Scientist: The target is phosphocarrier protein NPr: MSESRRTCTIVNQRGLHARASAKFVNAVSVLPDGCSVRVAKDGNEAVGGSILGLMMLGAAKGDSVEIIVAGDETGTVLDRLCAMIDDGFGED

The starting binder is a nanobody: QLQLVESGGGLVQAGGSMRLSCAASGTASIDIMGWHRQAPGKQRELVAKIFIDWARYDDSVKGRFTISRDNTKNTVYLQMNSLKVEDTAVYYCAATTDDLPLREYWGQGTQVTVSS

The two are predicted to dock like this:
Amino acid sequence: MSESRRTCTIVNQRGLHARASAKFVNAVSVLPDGCSVRVAKDGNEAVGGSILGLMMLGAAKGDSVEIIVAGDETGTVLDRLCAMIDDGFGED
Amino acid sequence: QLQLVESGGGLVQAGGSMRLSCAASGTASIDIMGWHRQAPGKQRELVAKIFIDWARYDDSVKGRFTISRDNTKNTVYLQMNSLKVEDTAVYYCAATTDDLPLREYWGQGTQVTVSS
Repeated sequence: MSESRRTCTIVNQRGLHARASAKFVNAVSVLPDGCSVRVAKDGNEAVGGSILGLMMLGAAKGDSVEIIVAGDETGTVLDRLCAMIDDGFGED
Repeated sequence: QLQLVESGGGLVQAGGSMRLSCAASGTASIDIMGWHRQAPGKQRELVAKIFIDWARYDDSVKGRFTISRDNTKNTVYLQMNSLKVEDTAVYYCAATTDDLPLREYWGQGTQVTVSS
């Protein structure tokens, strides 16, 4: 089972707060059953399906997070998840 | 809150096509829209769901069904081609918002009957 990683920068004003974390979890919920997602910041890691875990990372505007995808189609999954982050979760 | 209204169900012959529609109304921002179905005596099962333009399908409908979404109208569609008797079920529209706590909202369901 392979694992791919990509670093993304938080660009929305409120960072990875409750609404942004919910959108990320919703995106993860439509991924293939063979994929798992984790998000890392500063040596801490959260499961991609955990809103509380994602919020606890404390990622703010300007911070870097690492998106870690294991399983099938990791490149496509990374492209999609990082695009959402690059778009600021649809927020300012 | 969120209301979902399905339309487009009915009777169709095997091998035929049918298109379901589901319109959402309300103030909530909708992340996921999708379709589930429940055949007599069976549990409700996922058919397809879509986040923005990223679609996932149950294996039983891949290549025959297409989910699409008009985000400006909060409307999801299910184009069903090459229908089989096994596709007979009540089809339910579902949606998930980005409001916490996360929950699925459900429509009333629409009957699809495929006759041989």

Numbering each chain sequentially, where do they meet?

Colleague: Mostly on NPr's helices. The binder's CDR1 loop lies by target K23, N26 and V30, CDR2 covers a hydrophobic patch around V30 flanked by D33 and R80, and CDR3 reaches R19 and I51. All structures and outcomes here are computed, not measured.

Scientist: What happens with K to H at position 49 and L to Q at position 102?

Colleague: The variant ranks worse. In CDR2, H49 keeps lysine's hydrogen bond to the target's S29 backbone, and in CDR3, Q102 still touches target I51. New contacts appear, but binder D31 and T97 lose hydrogen bonds to target N26, which may outweigh them.

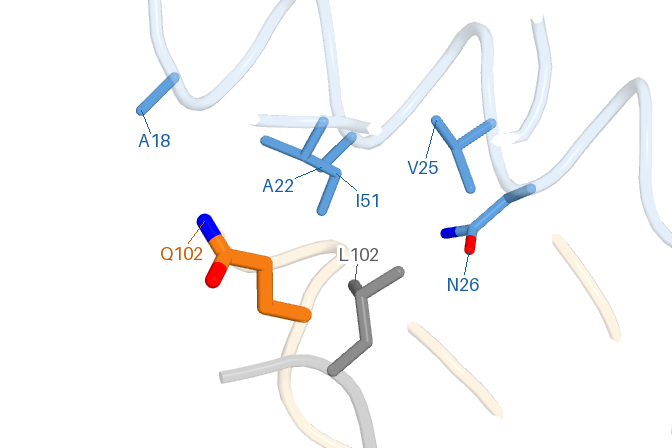
L to Q at position 102 near target A22 and I51, with the old side chain gray, the new orange and target residues blue. Only one of the repeated predictions is pictured each time, with dashes for its possible hydrogen bonds; a bond that most other predictions lack is treated as absent in the text.

Scientist: And A to G at position 28 with I to V at position 32?

Colleague: The modelled interface improves, making this the current lead. Both sit in CDR1. Position 28 has no lasting target contact either way, and valine meets target N26 and V30 as isoleucine does, so the contacts don't explain the gain.

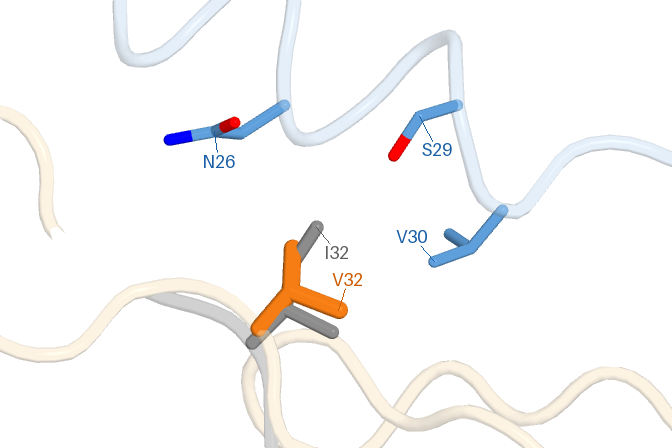
I to V at position 32, beside target N26, S29 and V30.

Scientist: What about V to H at position 32 and R to N at position 56?

Colleague: A large predicted loss, with no reliable placement of the binder. In the current lead, V32 touches target V30, while R56 in CDR2 pairs with target D33 and hydrogen-bonds to the backbone of target S29 and L31. Short, neutral asparagine probably cannot do likewise, though histidine may also contribute.

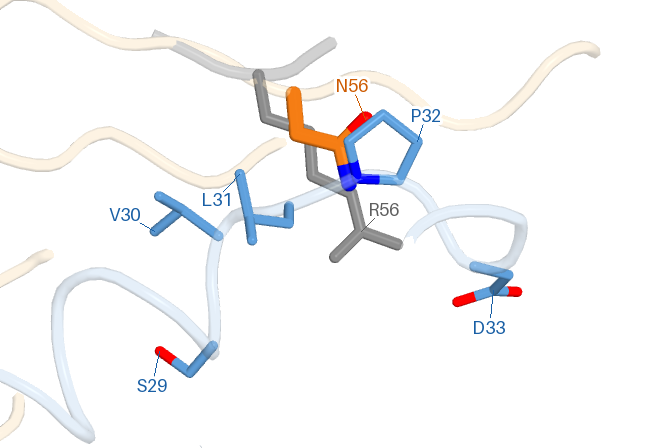
R to N at position 56, beside target S29 through D33.

Scientist: W to Q at position 54, with D to E at position 98?

Colleague: That is predicted to impair binding severely, and the binder's position becomes uncertain. W54 in CDR2 normally lies against target V30, L31, R80 and L81, while D98 in CDR3 forms salt bridges with target R19 and K23. Glutamine offers less hydrophobic surface and glutamate extends the charge; either could matter.

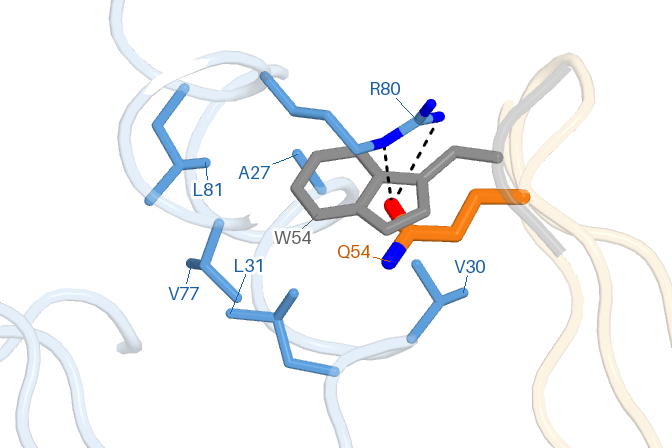
W to Q at position 54, among target V30, L31, R80 and L81.

Scientist: And W to K at position 54 with L to H at position 102?

Colleague: It ranks far worse, without a dependable structure. Lysine would bring positive charge near target R80, and histidine would put polarity against target I51, both plausibly unfavorable.

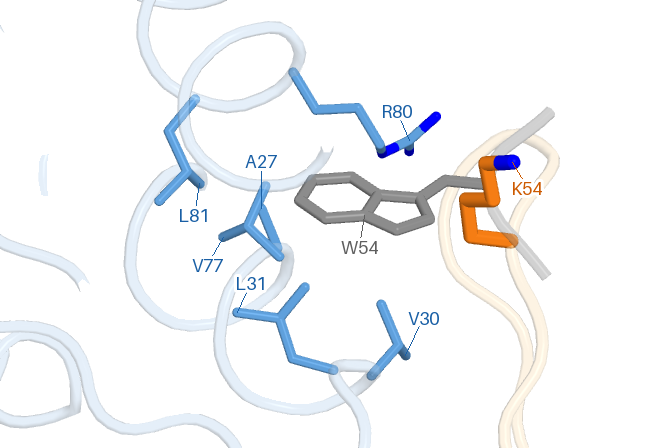
W to K at position 54, near target L31 and R80.

Scientist: How about S to D at position 29 and D to E at position 31?

Colleague: The modelled interface deteriorates sharply. In CDR1, E31 still touches target N26 but lacks aspartate's hydrogen bond to it and salt bridge to target K23. Position 29 loses only a glancing contact, so the longer acid at 31 seems the likelier cause.

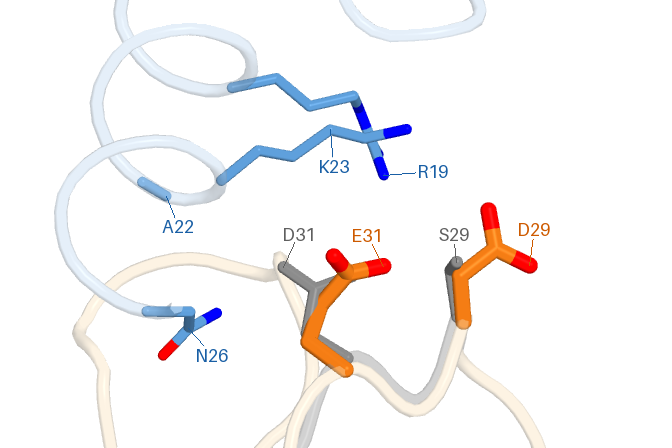
S to D at position 29 and D to E at position 31, near target K23 and N26.

Scientist: D to E at position 98, with L to F at position 102?

Colleague: This is predicted to destabilize the complex greatly, leaving no trustworthy arrangement. Both side chains keep their character but grow, perhaps crowding CDR3 against target R19, K23 or I51.

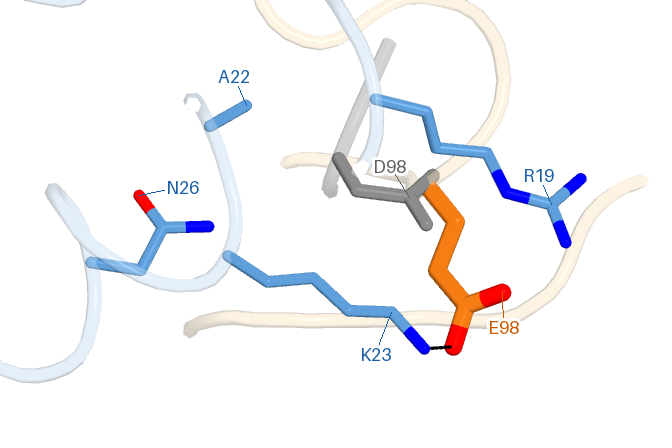
D to E at position 98, beside target R19 and K23.

Scientist: What of F to W at position 51 and D to Y at position 98?

Colleague: A large predicted loss, again with uncertain docking. F51 in CDR2 nestles among target N26, A27, V30 and M84, where tryptophan may not fit. Tyrosine meanwhile replaces a small acid with a bulky ring.

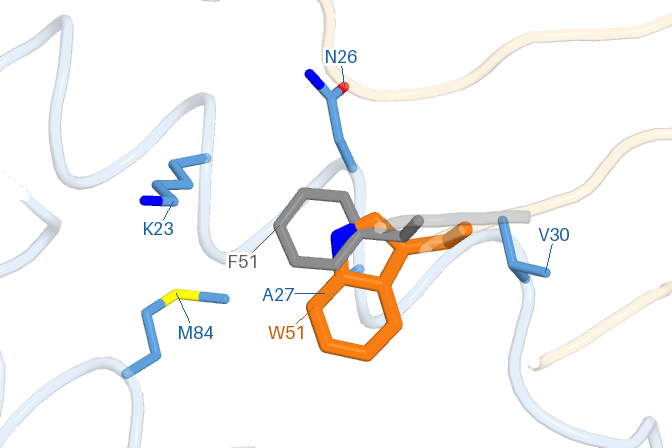
F to W at position 51, among target N26, A27, V30 and M84.

Scientist: And S to D at position 29 with D to N at position 98?

Colleague: The pair is predicted to improve binding and joins the current lead. N98 gives up both salt bridges but still touches target R19. Binder position 29 now grazes R19 instead of K23, and binder F51 gains contact with target K23. Those bridges appear dispensable, although neither mutation can take sole credit.

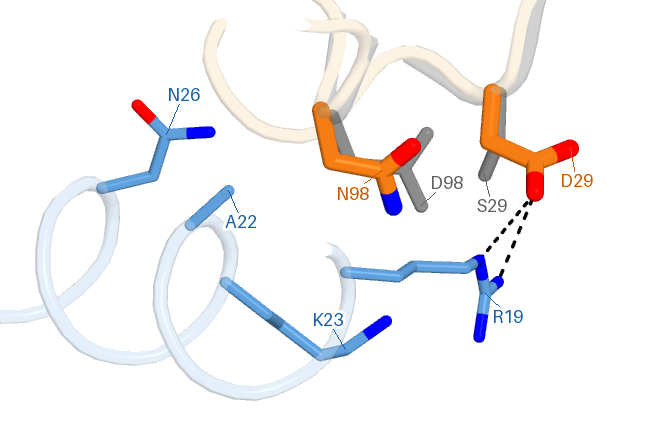
S to D at position 29 and D to N at position 98, near target R19 and K23.

Scientist: Then T to I at position 96 with N to D at position 98?

Colleague: That ranks worse. The salt bridges return, but binder F51 loses target K23, while position 96 in CDR3 only brushes target N26 either way. Charge pairing may not repay the cost of shedding water, or isoleucine may suit the loop poorly.

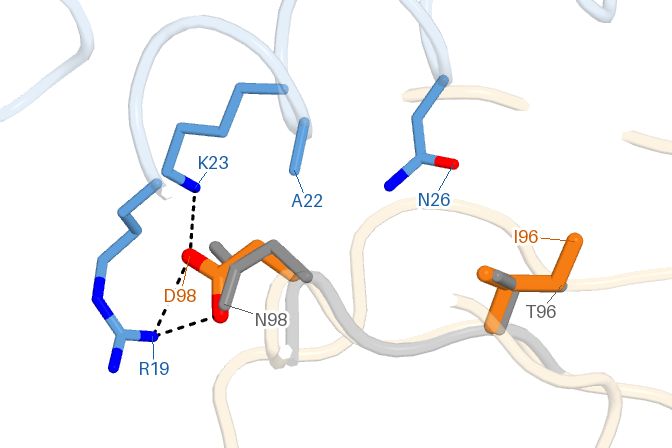
T to I at position 96 and N to D at position 98, near target R19, K23 and N26.

Scientist: F to L at position 51, with L to W at position 102?

Colleague: The variant ranks far worse and cannot be placed reliably. Leucine removes a ring lying along the target helix from K23 to V30, and tryptophan may be too large beside target I51.

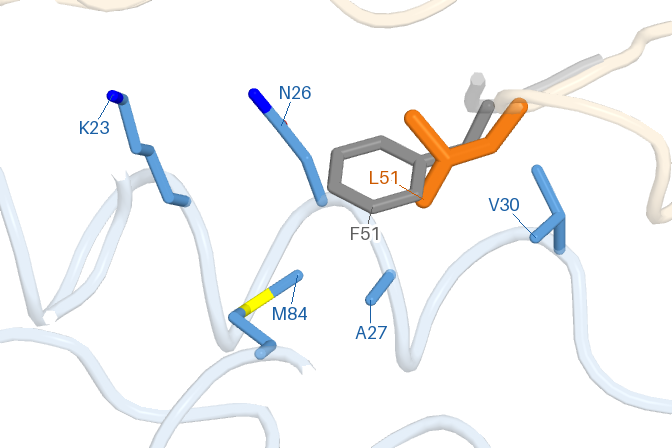
F to L at position 51, near target K23, A27 and V30.

Scientist: How do D to L at position 29 and R to Y at position 56 fare?

Colleague: The modelled interface deteriorates greatly. L29 has no persistent contact. Y56 rests against target V30, L31 and P32 and hydrogen-bonds to R80, but arginine's backbone bonds and salt bridge vanish. Binder W54 also loses target V30 and L31, suggesting the disturbance spreads through CDR2.

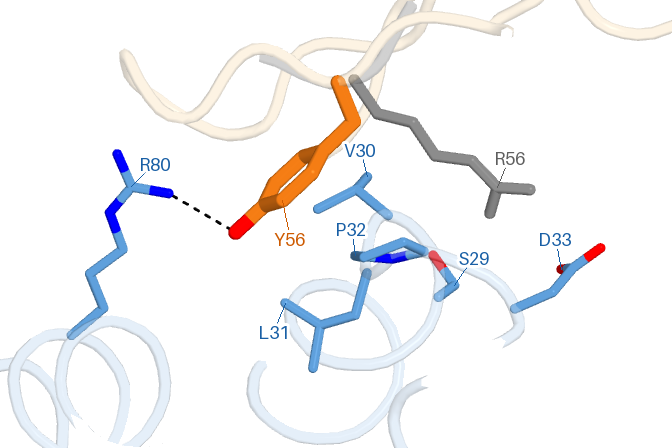
R to Y at position 56, near target P32, D33 and R80.

Scientist: And W to D at position 54 with N to D at position 98?

Colleague: They are predicted to impair binding greatly. D54 pairs with target R80, and D98 with target R19 and K23, but tryptophan's contacts with target A27, V30, L31 and L81 disappear. Salt bridges seem a poor substitute for that hydrophobic coverage.

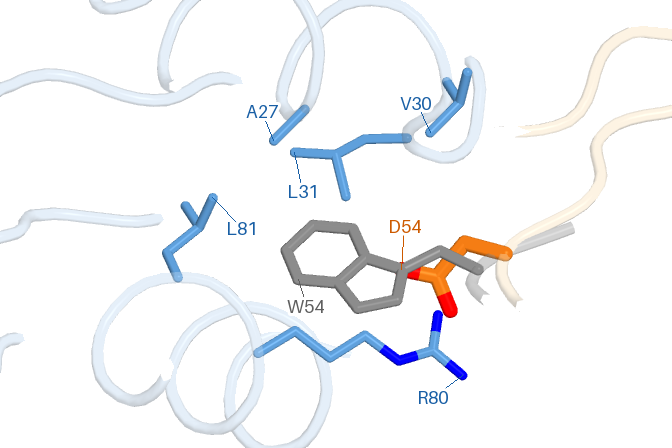
W to D at position 54, near target V30, L31 and R80.

Scientist: What about D to S at position 31 and L to F at position 100?

Colleague: They are predicted to stabilize the complex, and both enter the current lead. In CDR3, L100 touches target A18 and I51, whereas F100 covers I51, L52 and M55, a nonpolar patch that plausibly suits a ring. S31 keeps the hydrogen bond to target N26, and binder T96 and N98 add their own. Either mutation could drive the gain.

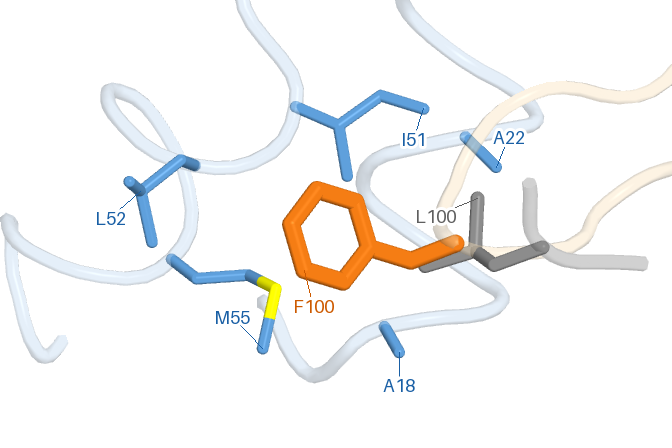
L to F at position 100, near target I51, L52 and M55.

Scientist: T to V at position 96, with L to I at position 102?

Colleague: A predicted loss. I102 still touches target I51, but valine lacks the hydroxyl that bonds threonine to target N26, the likelier explanation.

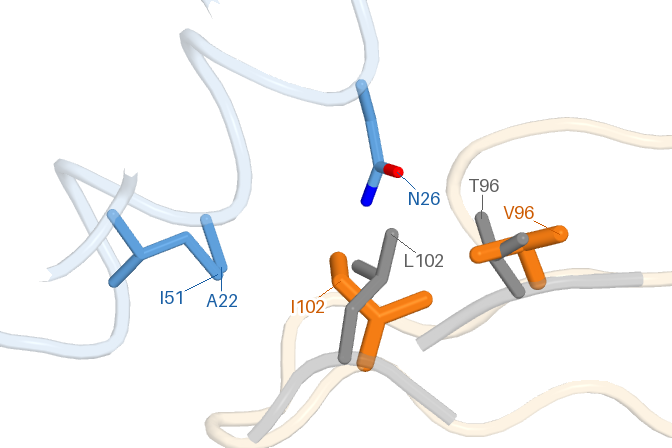
T to V at position 96 and L to I at position 102, near target N26 and I51.

Scientist: And D to S at position 29 with S to R at position 31?

Colleague: It ranks far worse, with no credible docking. Serine cannot keep the salt bridge that D29 now makes with target R19. Arginine at 31 may crowd target N26 and repel K23.

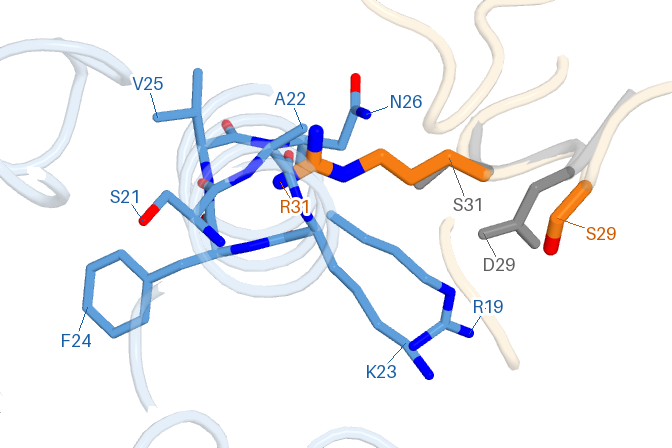
D to S at position 29 and S to R at position 31, overlaid on the earlier design's pose near target R19, K23 and N26.

Scientist: S to F at position 31, with L to F at position 102?

Colleague: That is predicted to destabilize the complex severely, leaving its geometry unresolved. F31 lacks serine's hydroxyl for bonding to target N26, and either ring may be too bulky.

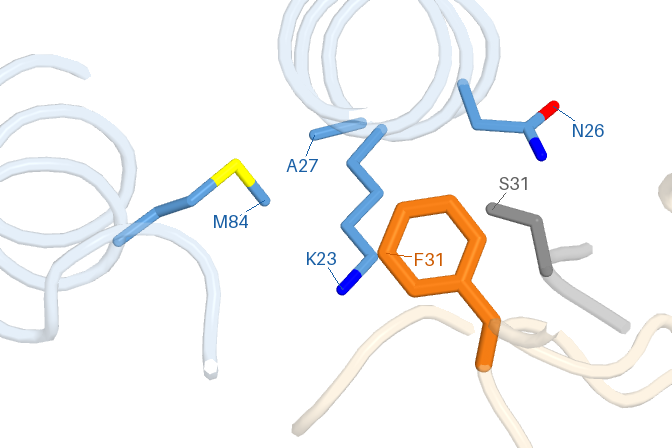
S to F at position 31, near target K23 and N26.

Scientist: Which design is best overall?

Colleague: The current lead, which ranks far better than the start: QLQLVESGGGLVQAGGSMRLSCAASGTGDISVMGWHRQAPGKQRELVAKIFIDWARYDDSVKGRFTISRDNTKNTVYLQMNSLKVEDTAVYYCAATTNDFPLREYWGQGTQVTVSS

It carries G28, D29, S31, V32, N98 and F100, and its interface is predicted with confidence.

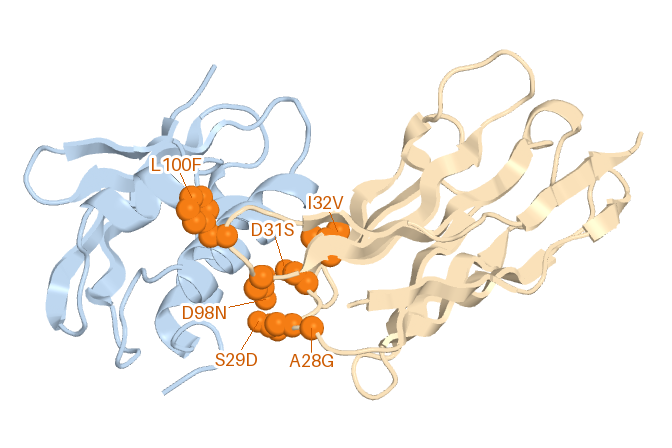
The final complex, with the target pale blue, the binder pale orange and side chains differing from the start as orange spheres.

Scientist: So what does NPr want from a binder?

Colleague: The predictions favor aromatic F51 and W54, with compact V32, around target V30, and F100 with L102 against the patch at target I51. They favor small hydrogen-bonding side chains, S31, T96 and N98, around target N26. Binder K49 and R56 bond to the target backbone, while R56 pairs with target D33 and binder D29 with target R19.

They disfavor variants with polar replacements at 54, bulkier residues at 31 or 102, or substitutions for F51 or R56, and extra salt bridges do not guarantee a gain. Because the mutations come in pairs, each position's preference remains an inference.